The target was an SbsA Ig-like domain-containing protein from a Gammaproteobacteria bacterium.

Target sequence: MRCHSGAGAPQGLQLDAAHSYALLVGVPSNEEPSLLRVKPGFPDSSYIVLKLEGSSGIVGAQMPFGGPPLPQSTIDVIRQWISDGAASGPMAGAAAARFAVTATFPEGEALVAPPLARIVVAFSHELDASLINDTTVHLERLGSGAPEPAGALSLRLAEGNPRALLIIPRGTLAAGSYRLTLRGSGGGALADVNARALGSDYVSEFIVDITP

Starting minibinder sequence: SLSLPELILATLAYLVAREEALDSEDGEASEEEREYYQENFFIYEMEFRAAIREEEAAAAASQ

The predicted pose of the binder on its target:
């Protein structure tokens, strides 16, 4: 029996572009119904921008609730997207054709401060959880000799988000250089739920250390 | 990979849903909902930054 991403996404929440668009664009805000959540072409009149920026006149707290505000550079990208018409326009390809890693934390060649509690890998499509094991996902510590396993890992999909793999060291990762390898070819290699293989190994290296 | 517009949409829809679940006066989110939102907040931010970097790299390469 396949594991269906564990503790699930909230009932009914679908974050694909079509559902997200229908939730946001041209939709009156619940808190301030005279304003749309996203009003194409008008970021200053889009309630979501007011909430993200903490503008005077919003109802309740600045978004994200309870968290730090998003950096203004991030909000500016959203503002520009709204100014450009808030399109749901497809990207290359159908993004769709190839199963690939789309983002990692730590990023390749990143230097991160301890403790590193988890490593996160995002994929273009839903990862087949039955293929996740210590042969297909492994983390090594690099040194003067041959790389050595970094220790035991707990591996799982993020709750309600089967495009994201969580790699959780069971012990503390010591300061040093690390290599994450995701097996992408051969029998049992990582693939999405439609059996599209990653195609080749994905390798990412990063450093755990204290930066000034 | 998700395009920047697709990721913006997903991120904003996620944030709206999170706001409504966590900023409720009487209907508090279940522990499962709170875990979902806490865990996924980081993931969507990570993907958003990666998409921006990828678009910047593509623009530079087309010079």
């Amino acid at each position: 029996m396949r594991c269906h991403s564990g503790a699930g996404a909230p009932q009914g929440l679908q974050l694909d572009a079509a559902h997200s668009y229908a939730l946001l664009v041209g939709v009156p805000s619940n808190e301030e119904p005279s304003l749309l959540r996203v009003k194409p072409g008008f970021p200053d009149s889009s309630y979501i921008v007011l909430k993200l920026e903490g503008s005077s006149g919003i109802v309740g707290a600045q978004m994200p609730f309870g968290g730090p505000p998003l950096p203004q550079s991030t909000i500016d990208v959203i503002r520009q997207w709204i100014s450009d018409g808030a399109a749901s326009g497809p990207m290359a390809g159908a993004a769709a054709a190839r199963f690939a890693v789309t983002a990692t934390f730590p990023e390749g060649e990143a230097l991160v401060a301890p403790p590193l509690a988890r490593i996160v890998v995002a994929f273009s499509h839903e990862l087949d959880a039955s293929l996740i094991n210590d042969t297909t996902v492994h983390l090594e510590r690099l040194g003067s000799g041959a790389p050595e396993p970094a220790g035991a890992l707990s591996l799982r999909l993020a709750e309600g988000n089967p495009r994201a793999l969580l790699i959780i060291p069971r012990g503390t990762l010591a300061a040093g250089s690390y290599r994450l390898t995701l097996r992408g070819s051969g029998g049992g290699a990582l693939a999405d739920v439609n059996a599209r293989a990653l195609g080749s190994d994905y390798v990412s290296e990063f450093i755990v250390d204290i930066t000034p | 990979s998700l395009s920047l517009p697709e990721l913006i949409l997903a991120t904003l829809a996620y944030l709206v849903a999170r706001e409504e679940a966590l900023d409720s006066e009487d209907g508090e989110a279940s522990e499962e909902e709170r875990e979902y939102y806490q865990e996924n907040f980081f993931i969507y931010e990570m993907e958003f930054r990666a998409a921006i970097r990828e678009e910047e790299a593509a623009a530079a390469a087309s010079q």

All structures and effects on binding described here were computed from models of the interface, and none was measured.

The starting sequence served as the first parent, the best design so far against which a new one was compared. The mutation F48Y altered a phenylalanine in the binder's second helix that lay against target T74, V77 and I78. Predicted affinity decreased sharply, and the complex could no longer be modelled reliably. Tyrosine adds only a hydroxyl, so this largely nonpolar patch probably lacked either room or a hydrogen-bonding partner for it.

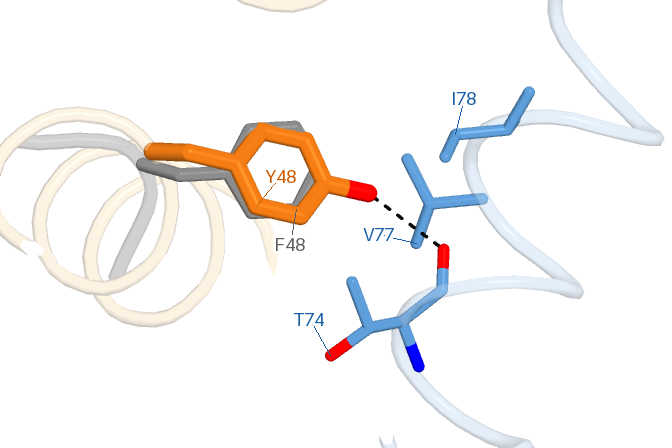
Binder mutation F48Y beside target T74, V77 and I78, with the old side chain in gray, the new one in orange and target residues in blue. These views use one predicted model apiece and draw its polar contacts as dashes; some don't hold up in repeat predictions, and the text doesn't count them.

F42L, in the same helix, replaced a ring that contacted target F105 and V120. Predicted binding was essentially unchanged, and the parent was retained. The leucine reached only F105, but binder I43 took over contact with V120, and binder M46 extended to target V121 and A122. Neighbouring side chains may thus have compensated for the smaller residue.

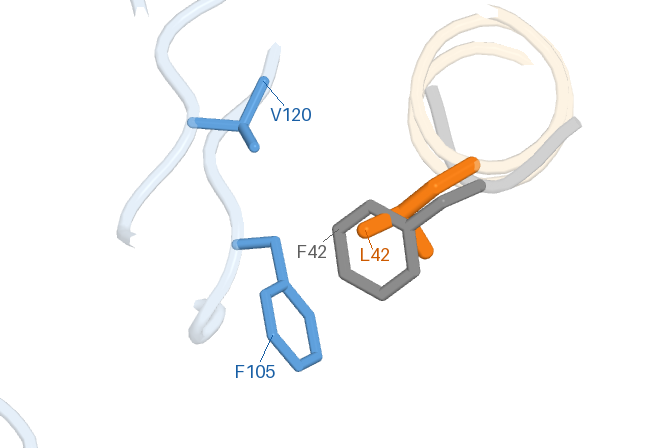
Binder mutation F42L with target F105 and V120.

S1M changed the binder's N-terminal serine, which only grazed target A95, T102 and S124. The design ranked level with the parent and was not kept. The methionine found no lasting partner, and the binder shifted, with its P5 and L9 leaving target W81 and meeting target M91. These exchanges may have roughly cancelled.

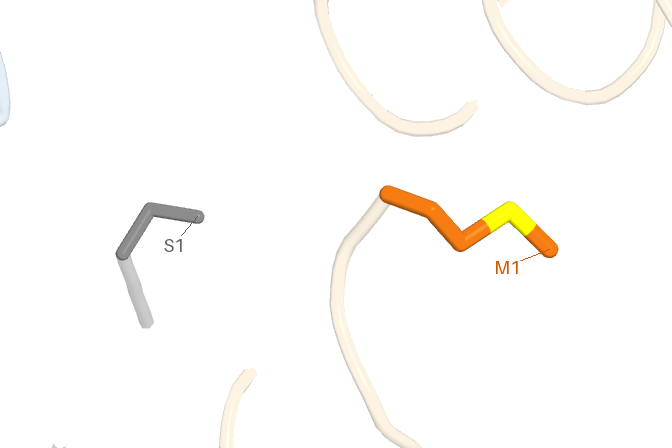
Binder mutation S1M, with the old binder laid onto the new pose and no target residue near enough to be drawn.

E35L replaced a second-helix glutamate that had no persistent contact with the target. The modelled interaction was about as strong as before, so the parent stood. The leucine did not engage the target either, suggesting that a hydrophobic group had little to bury itself against here.

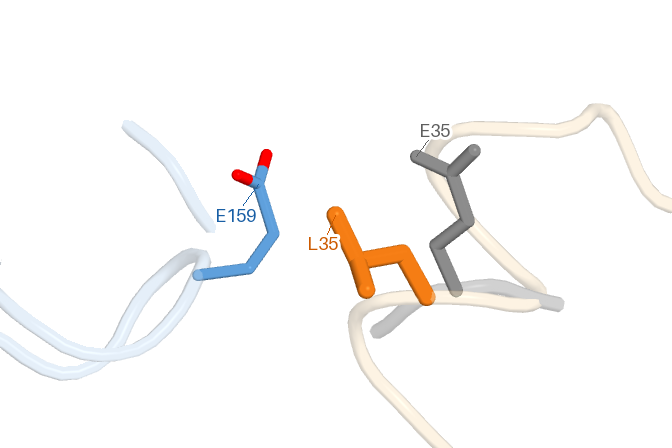
Binder mutation E35L with target E159.

D23E lengthened an acidic residue in the first helix that touched target F65 and sat near the like-charged target E31. Predicted affinity hardly moved, and the mutation was dropped. The glutamate kept the F65 contact, formed a salt bridge with target K51 and hydrogen-bonded to the backbone of target A61. It remained close to E31, however, and that repulsion, together with the cost of desolvating a charge, may have limited any benefit.

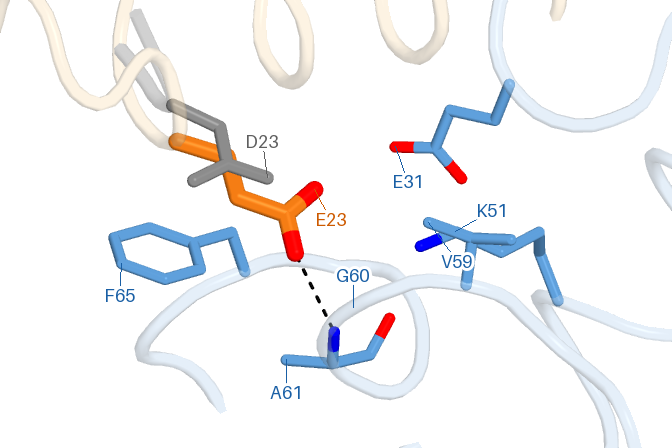
Binder mutation D23E with target E31, K51, V59, G60, A61 and F65.

One design combined L9F, Y14Q, L15T and E33A. In the parent's first helix, L9 nestled among target A17, S20, Y21, W81 and S88, Y14 rested on target L15, and the binder's own L15 met target M63 and P64. Binder E33, in the second helix, touched target P10. The design ranked far worse and yielded no dependable binding pose. Crowding at position 9 and loss of nonpolar surface at positions 14 and 15 were plausible causes, although no single mutation could be blamed.

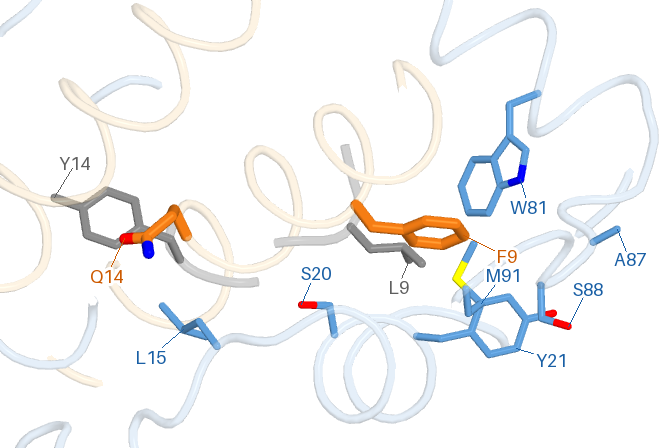
Binder mutations L9F and Y14Q with target L15, S20, Y21, W81, A87, S88 and M91.

A50W placed a large ring where a second-helix alanine had touched target A103. By the score it was neither superior nor inferior, and the parent remained. The tryptophan spread over target T102, A103, T104 and E107 and hydrogen-bonded to the T102 backbone. The site evidently had room for it, but the added contacts may have been too exposed to matter.

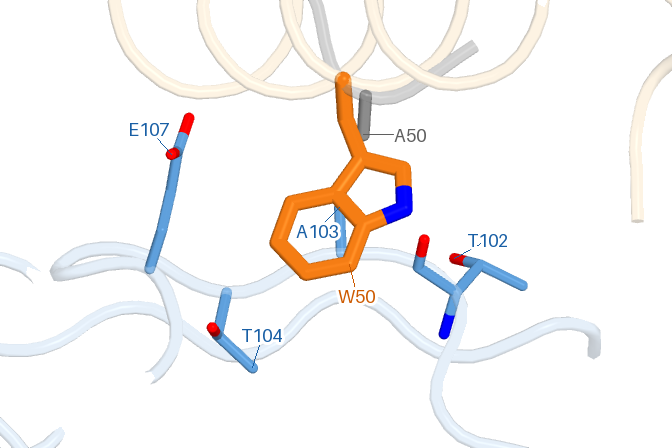
Binder mutation A50W with target T102, A103, T104 and E107.

E45H replaced a second-helix glutamate that brushed target L70 and P71. Predicted binding stayed much the same, and the design was set aside. The histidine settled against L70, while binder E33 lost touch with target P10. A modest contact with this target loop seemed to contribute little.

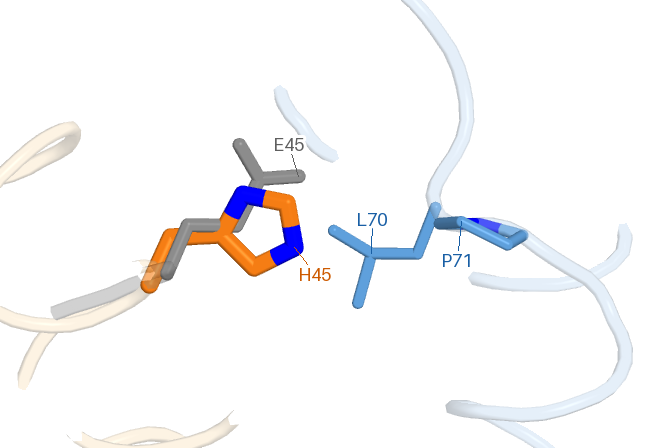
Binder mutation E45H with target L70 and P71.

L12Y, A13F, E35Y and M46L were introduced together. Binder L12 had fitted against target L24, I48 and I78, and binder A13 against target S20 and L24. In the second helix, E35 had no regular partner, whereas M46 lay across target A103, T104, F105 and V120. The modelled interaction got weaker, and the binder could not be placed with confidence. Adjacent aromatic rings at positions 12 and 13 may have overfilled a closely packed region, but their effect was not separated from that of the other mutations.

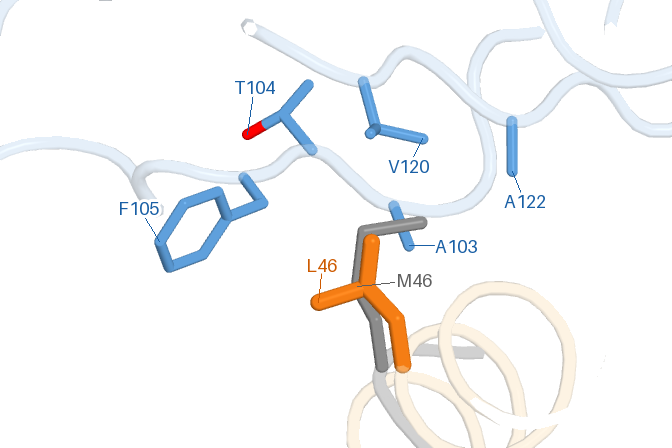
Binder mutation M46L with target A103, T104, F105, V120 and A122.

L22V shortened a first-helix leucine that leaned on target F65. Predicted affinity increased greatly, and this design became the parent. The valine still touched F65, and the new contacts appeared elsewhere: binder S1 formed a backbone-to-backbone hydrogen bond with target S124, binder L2 met target R163, and binder Y36 hydrogen-bonded to the backbone of target L13. Some contacts were lost, including that of binder D23 with F65. The smaller side chain may have let the binder seat itself better, though the local contacts did not explain so large a gain.

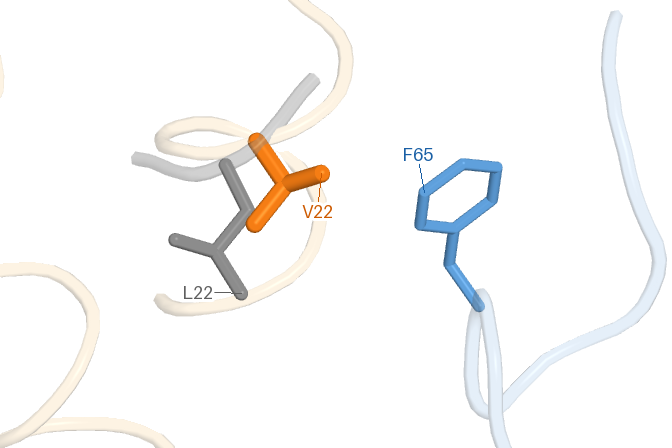
Binder mutation L22V with target F65.

R18A, E33D, Y37R and M46E were then made on the L22V parent. Binder R18 had hydrogen-bonded to the backbone of target F65, binder E33 had touched target L13, and binder Y37 had skimmed the same leucine. Binder M46 had covered target A103, T104, F105, V120 and A122. Predicted binding was greatly reduced. The binder moved, none of the new residues held a stable contact, and the N-terminus lost its hold on target S124 and R163. Putting a charge on the nonpolar surface under position 46 and removing the R18 hydrogen bond were both likely liabilities, though neither was tested alone.

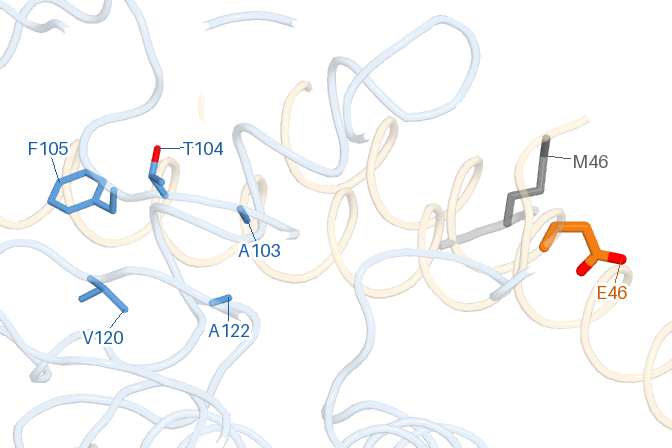
Binder mutation M46E with target A103, T104, F105, V120 and A122.

M46I changed only that methionine, which spanned target A103 to F105 as well as V120 and A122. The design was markedly inferior by the score. The isoleucine reached just F105 and V120, while binder S1 came away from target S124 and binder E45 from target L70. In this parent, the shorter, branched side chain apparently could not cover the surface that methionine had, and the loss may have loosened the wider interface.

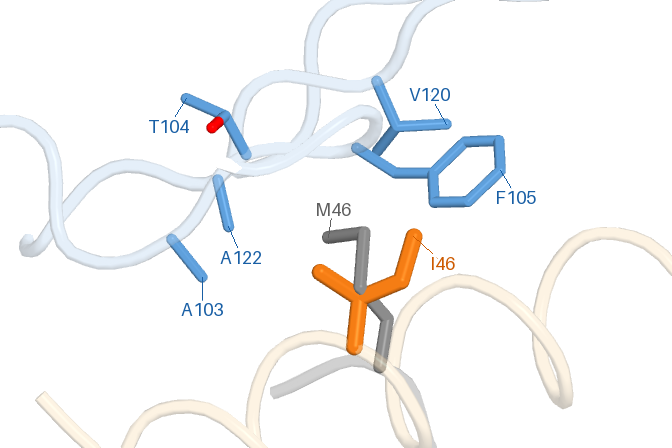
Binder mutation M46I with target A103, T104, F105, V120 and A122.

Another design carried L2R, L4F, E28Q and E33D. Binder L2 had rested on target R163, L4 had made glancing contact with target V77, E28 had no consistent partner, and E33 had touched target L13. The modelled interaction became much weaker. Binder R2 now lay against the like-charged R163, F4 contacted V77, Q28 remained free, and D33 met target P10 instead of L13. Binder S1 traded its hydrogen bond with target S124 for one with H125. Repulsion between the arginines was a reasonable suspect, but the mutations could not be judged individually.

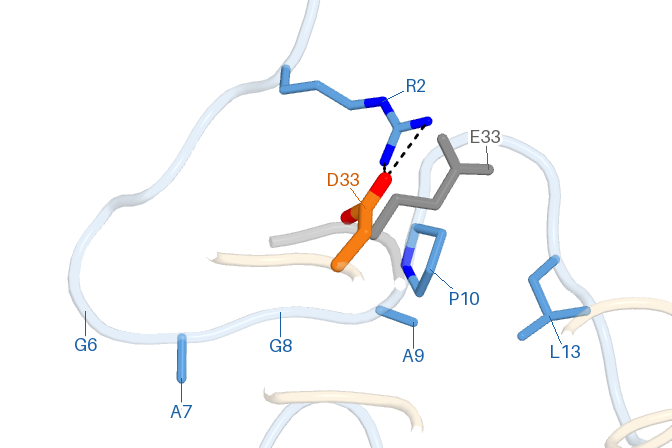
Binder mutation E33D with target R2, G6, A7, G8, A9, P10 and L13.

A17L, E32R, Y36F and N40Q were combined on the same parent. Neither A17 nor E32 of the binder had been in sustained contact with the target. Binder Y36 had touched target L13 and E159 and hydrogen-bonded to the L13 backbone, while binder N40 had hydrogen-bonded to the E159 backbone. The design ranked better and became the new parent, carrying all of these mutations forward with L22V.

Binder L17 now reached target L15 and L23, and binder F36 lay against target P10, L13 and Q14. Binder Q40 kept the E159 bond and added one to target N161, whereas R32 stayed clear of the target. Elsewhere, binder E47 gained a hydrogen bond to target T102, and binder E39 lost its salt bridge with target R156. Extra nonpolar packing and the longer reach of glutamine could both have helped, but the credit belonged to the set.

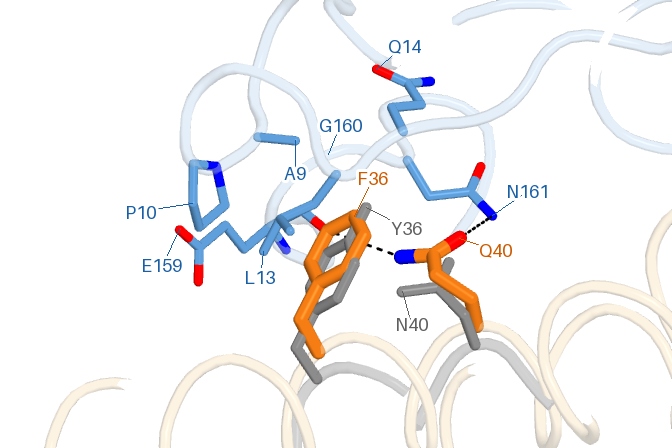
Binder mutations Y36F and N40Q with target A9, P10, L13, Q14, E159, G160 and N161.

M46I was tested again on this parent, in which the methionine still contacted target A103, T104, F105, V120 and A122. Predicted binding was about unchanged, and methionine was retained. This time the isoleucine preserved all those contacts except A122. The contrast with its earlier effect suggested that coverage of the patch mattered more than methionine itself, and that the surrounding sequence determined whether isoleucine could provide it.

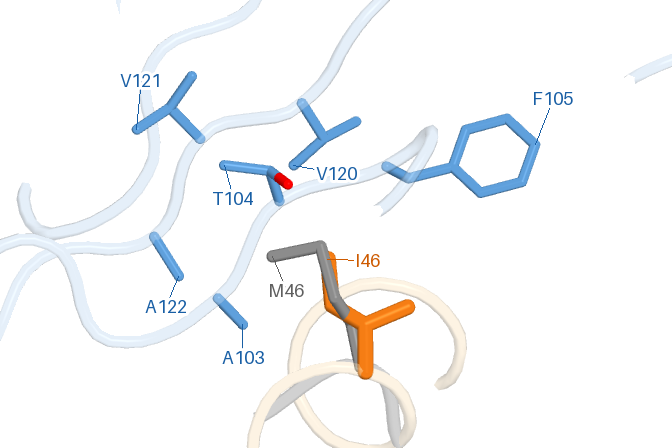
Binder mutation M46I with target A103, T104, F105, V120, V121 and A122.

R49Y replaced a second-helix arginine that lay against target P71. The design ranked alongside the parent and did not displace it. The tyrosine touched both P71 and target T74, but binder S3 lost contact with target P90 and binder E45 with target L70. The local gain may have been offset by these losses.

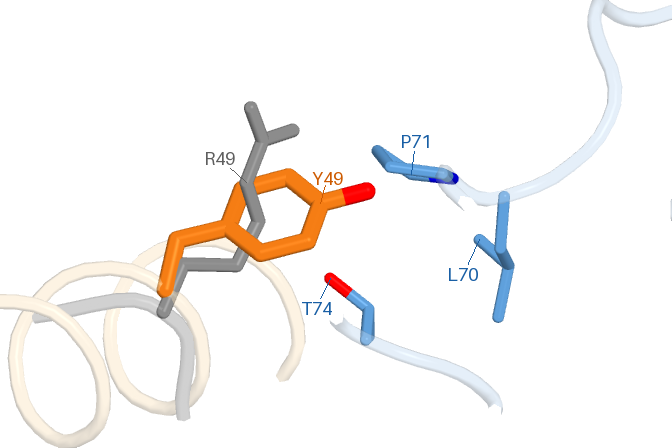
Binder mutation R49Y with target L70, P71 and T74.

L2Y altered a leucine near the binder's N-terminus that, in this parent, only lightly touched target R163. Predicted affinity showed no appreciable change, and the parent was kept. The tyrosine rested against R163 and hydrogen-bonded to it. Such a pairing is chemically reasonable, but on a probably mobile terminus it may have been worth little.

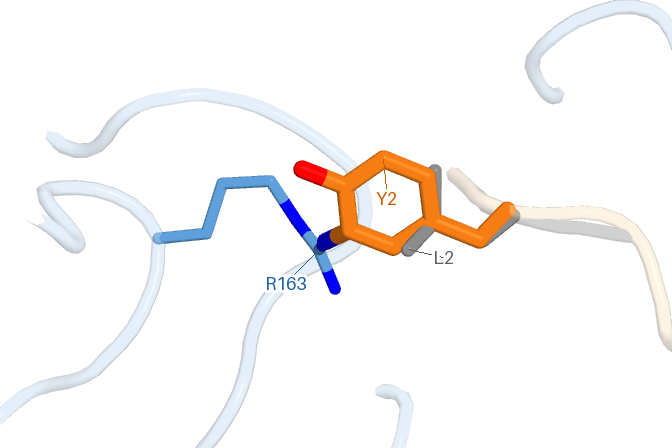
Binder mutation L2Y with target R163.

The best design overall carried A17L, L22V, E32R, Y36F and N40Q. It ranked far better than the starting minibinder, and its interface was predicted with confidence.

Final sequence: SLSLPELILATLAYLVLREEAVDSEDGEASEREREFYQEQFFIYEMEFRAAIREEEAAAAASQ

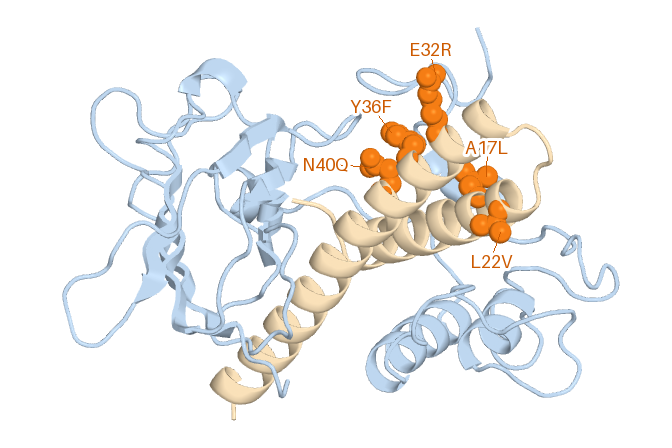
The final complex, with the target in pale blue, the binder in pale orange and side chains that differ from the start as orange spheres.

The predictions favored a binder with closely fitted nonpolar side chains on both helices. In the first helix, binder P5, I8, L9, L12 and A13 covered the surface formed by target S20, Y21, L24, I48, I78 and W81, and binder L15 met target M63 and P64. In the second, position 48 favored phenylalanine over tyrosine against target T74, V77 and I78. Binder positions 42 and 46 suited hydrophobic residues able to cover the target strands around F105 and V120, with methionine the dependable choice at 46. Valine in place of leucine at binder position 22, beside target F65, gave the clearest single predicted gain. Leucine at 17, phenylalanine at 36 and glutamine at 40 were favored as part of a group.

Polar contacts complemented this packing in the best model. Binder R18 and E19 hydrogen-bonded to the backbone of target F65, and binder Q40 to target E159 and N161. Binder E20, E39, E47 and R53 paired with target R37, R118, R163 and E107, respectively.

The predictions argued against a hydroxyl on the ring at binder position 48 and against any residue at 46 that left its patch uncovered. Less certainly, since these mutations came in groups, they disfavored bulky rings at binder positions 9, 12 and 13, small polar replacements at 14 and 15, removal of R18, a negative charge at 46 and a positive charge beside target R163. Added contacts at binder positions 2, 23, 45, 49 and 50 were tolerated but did not by themselves improve predicted binding.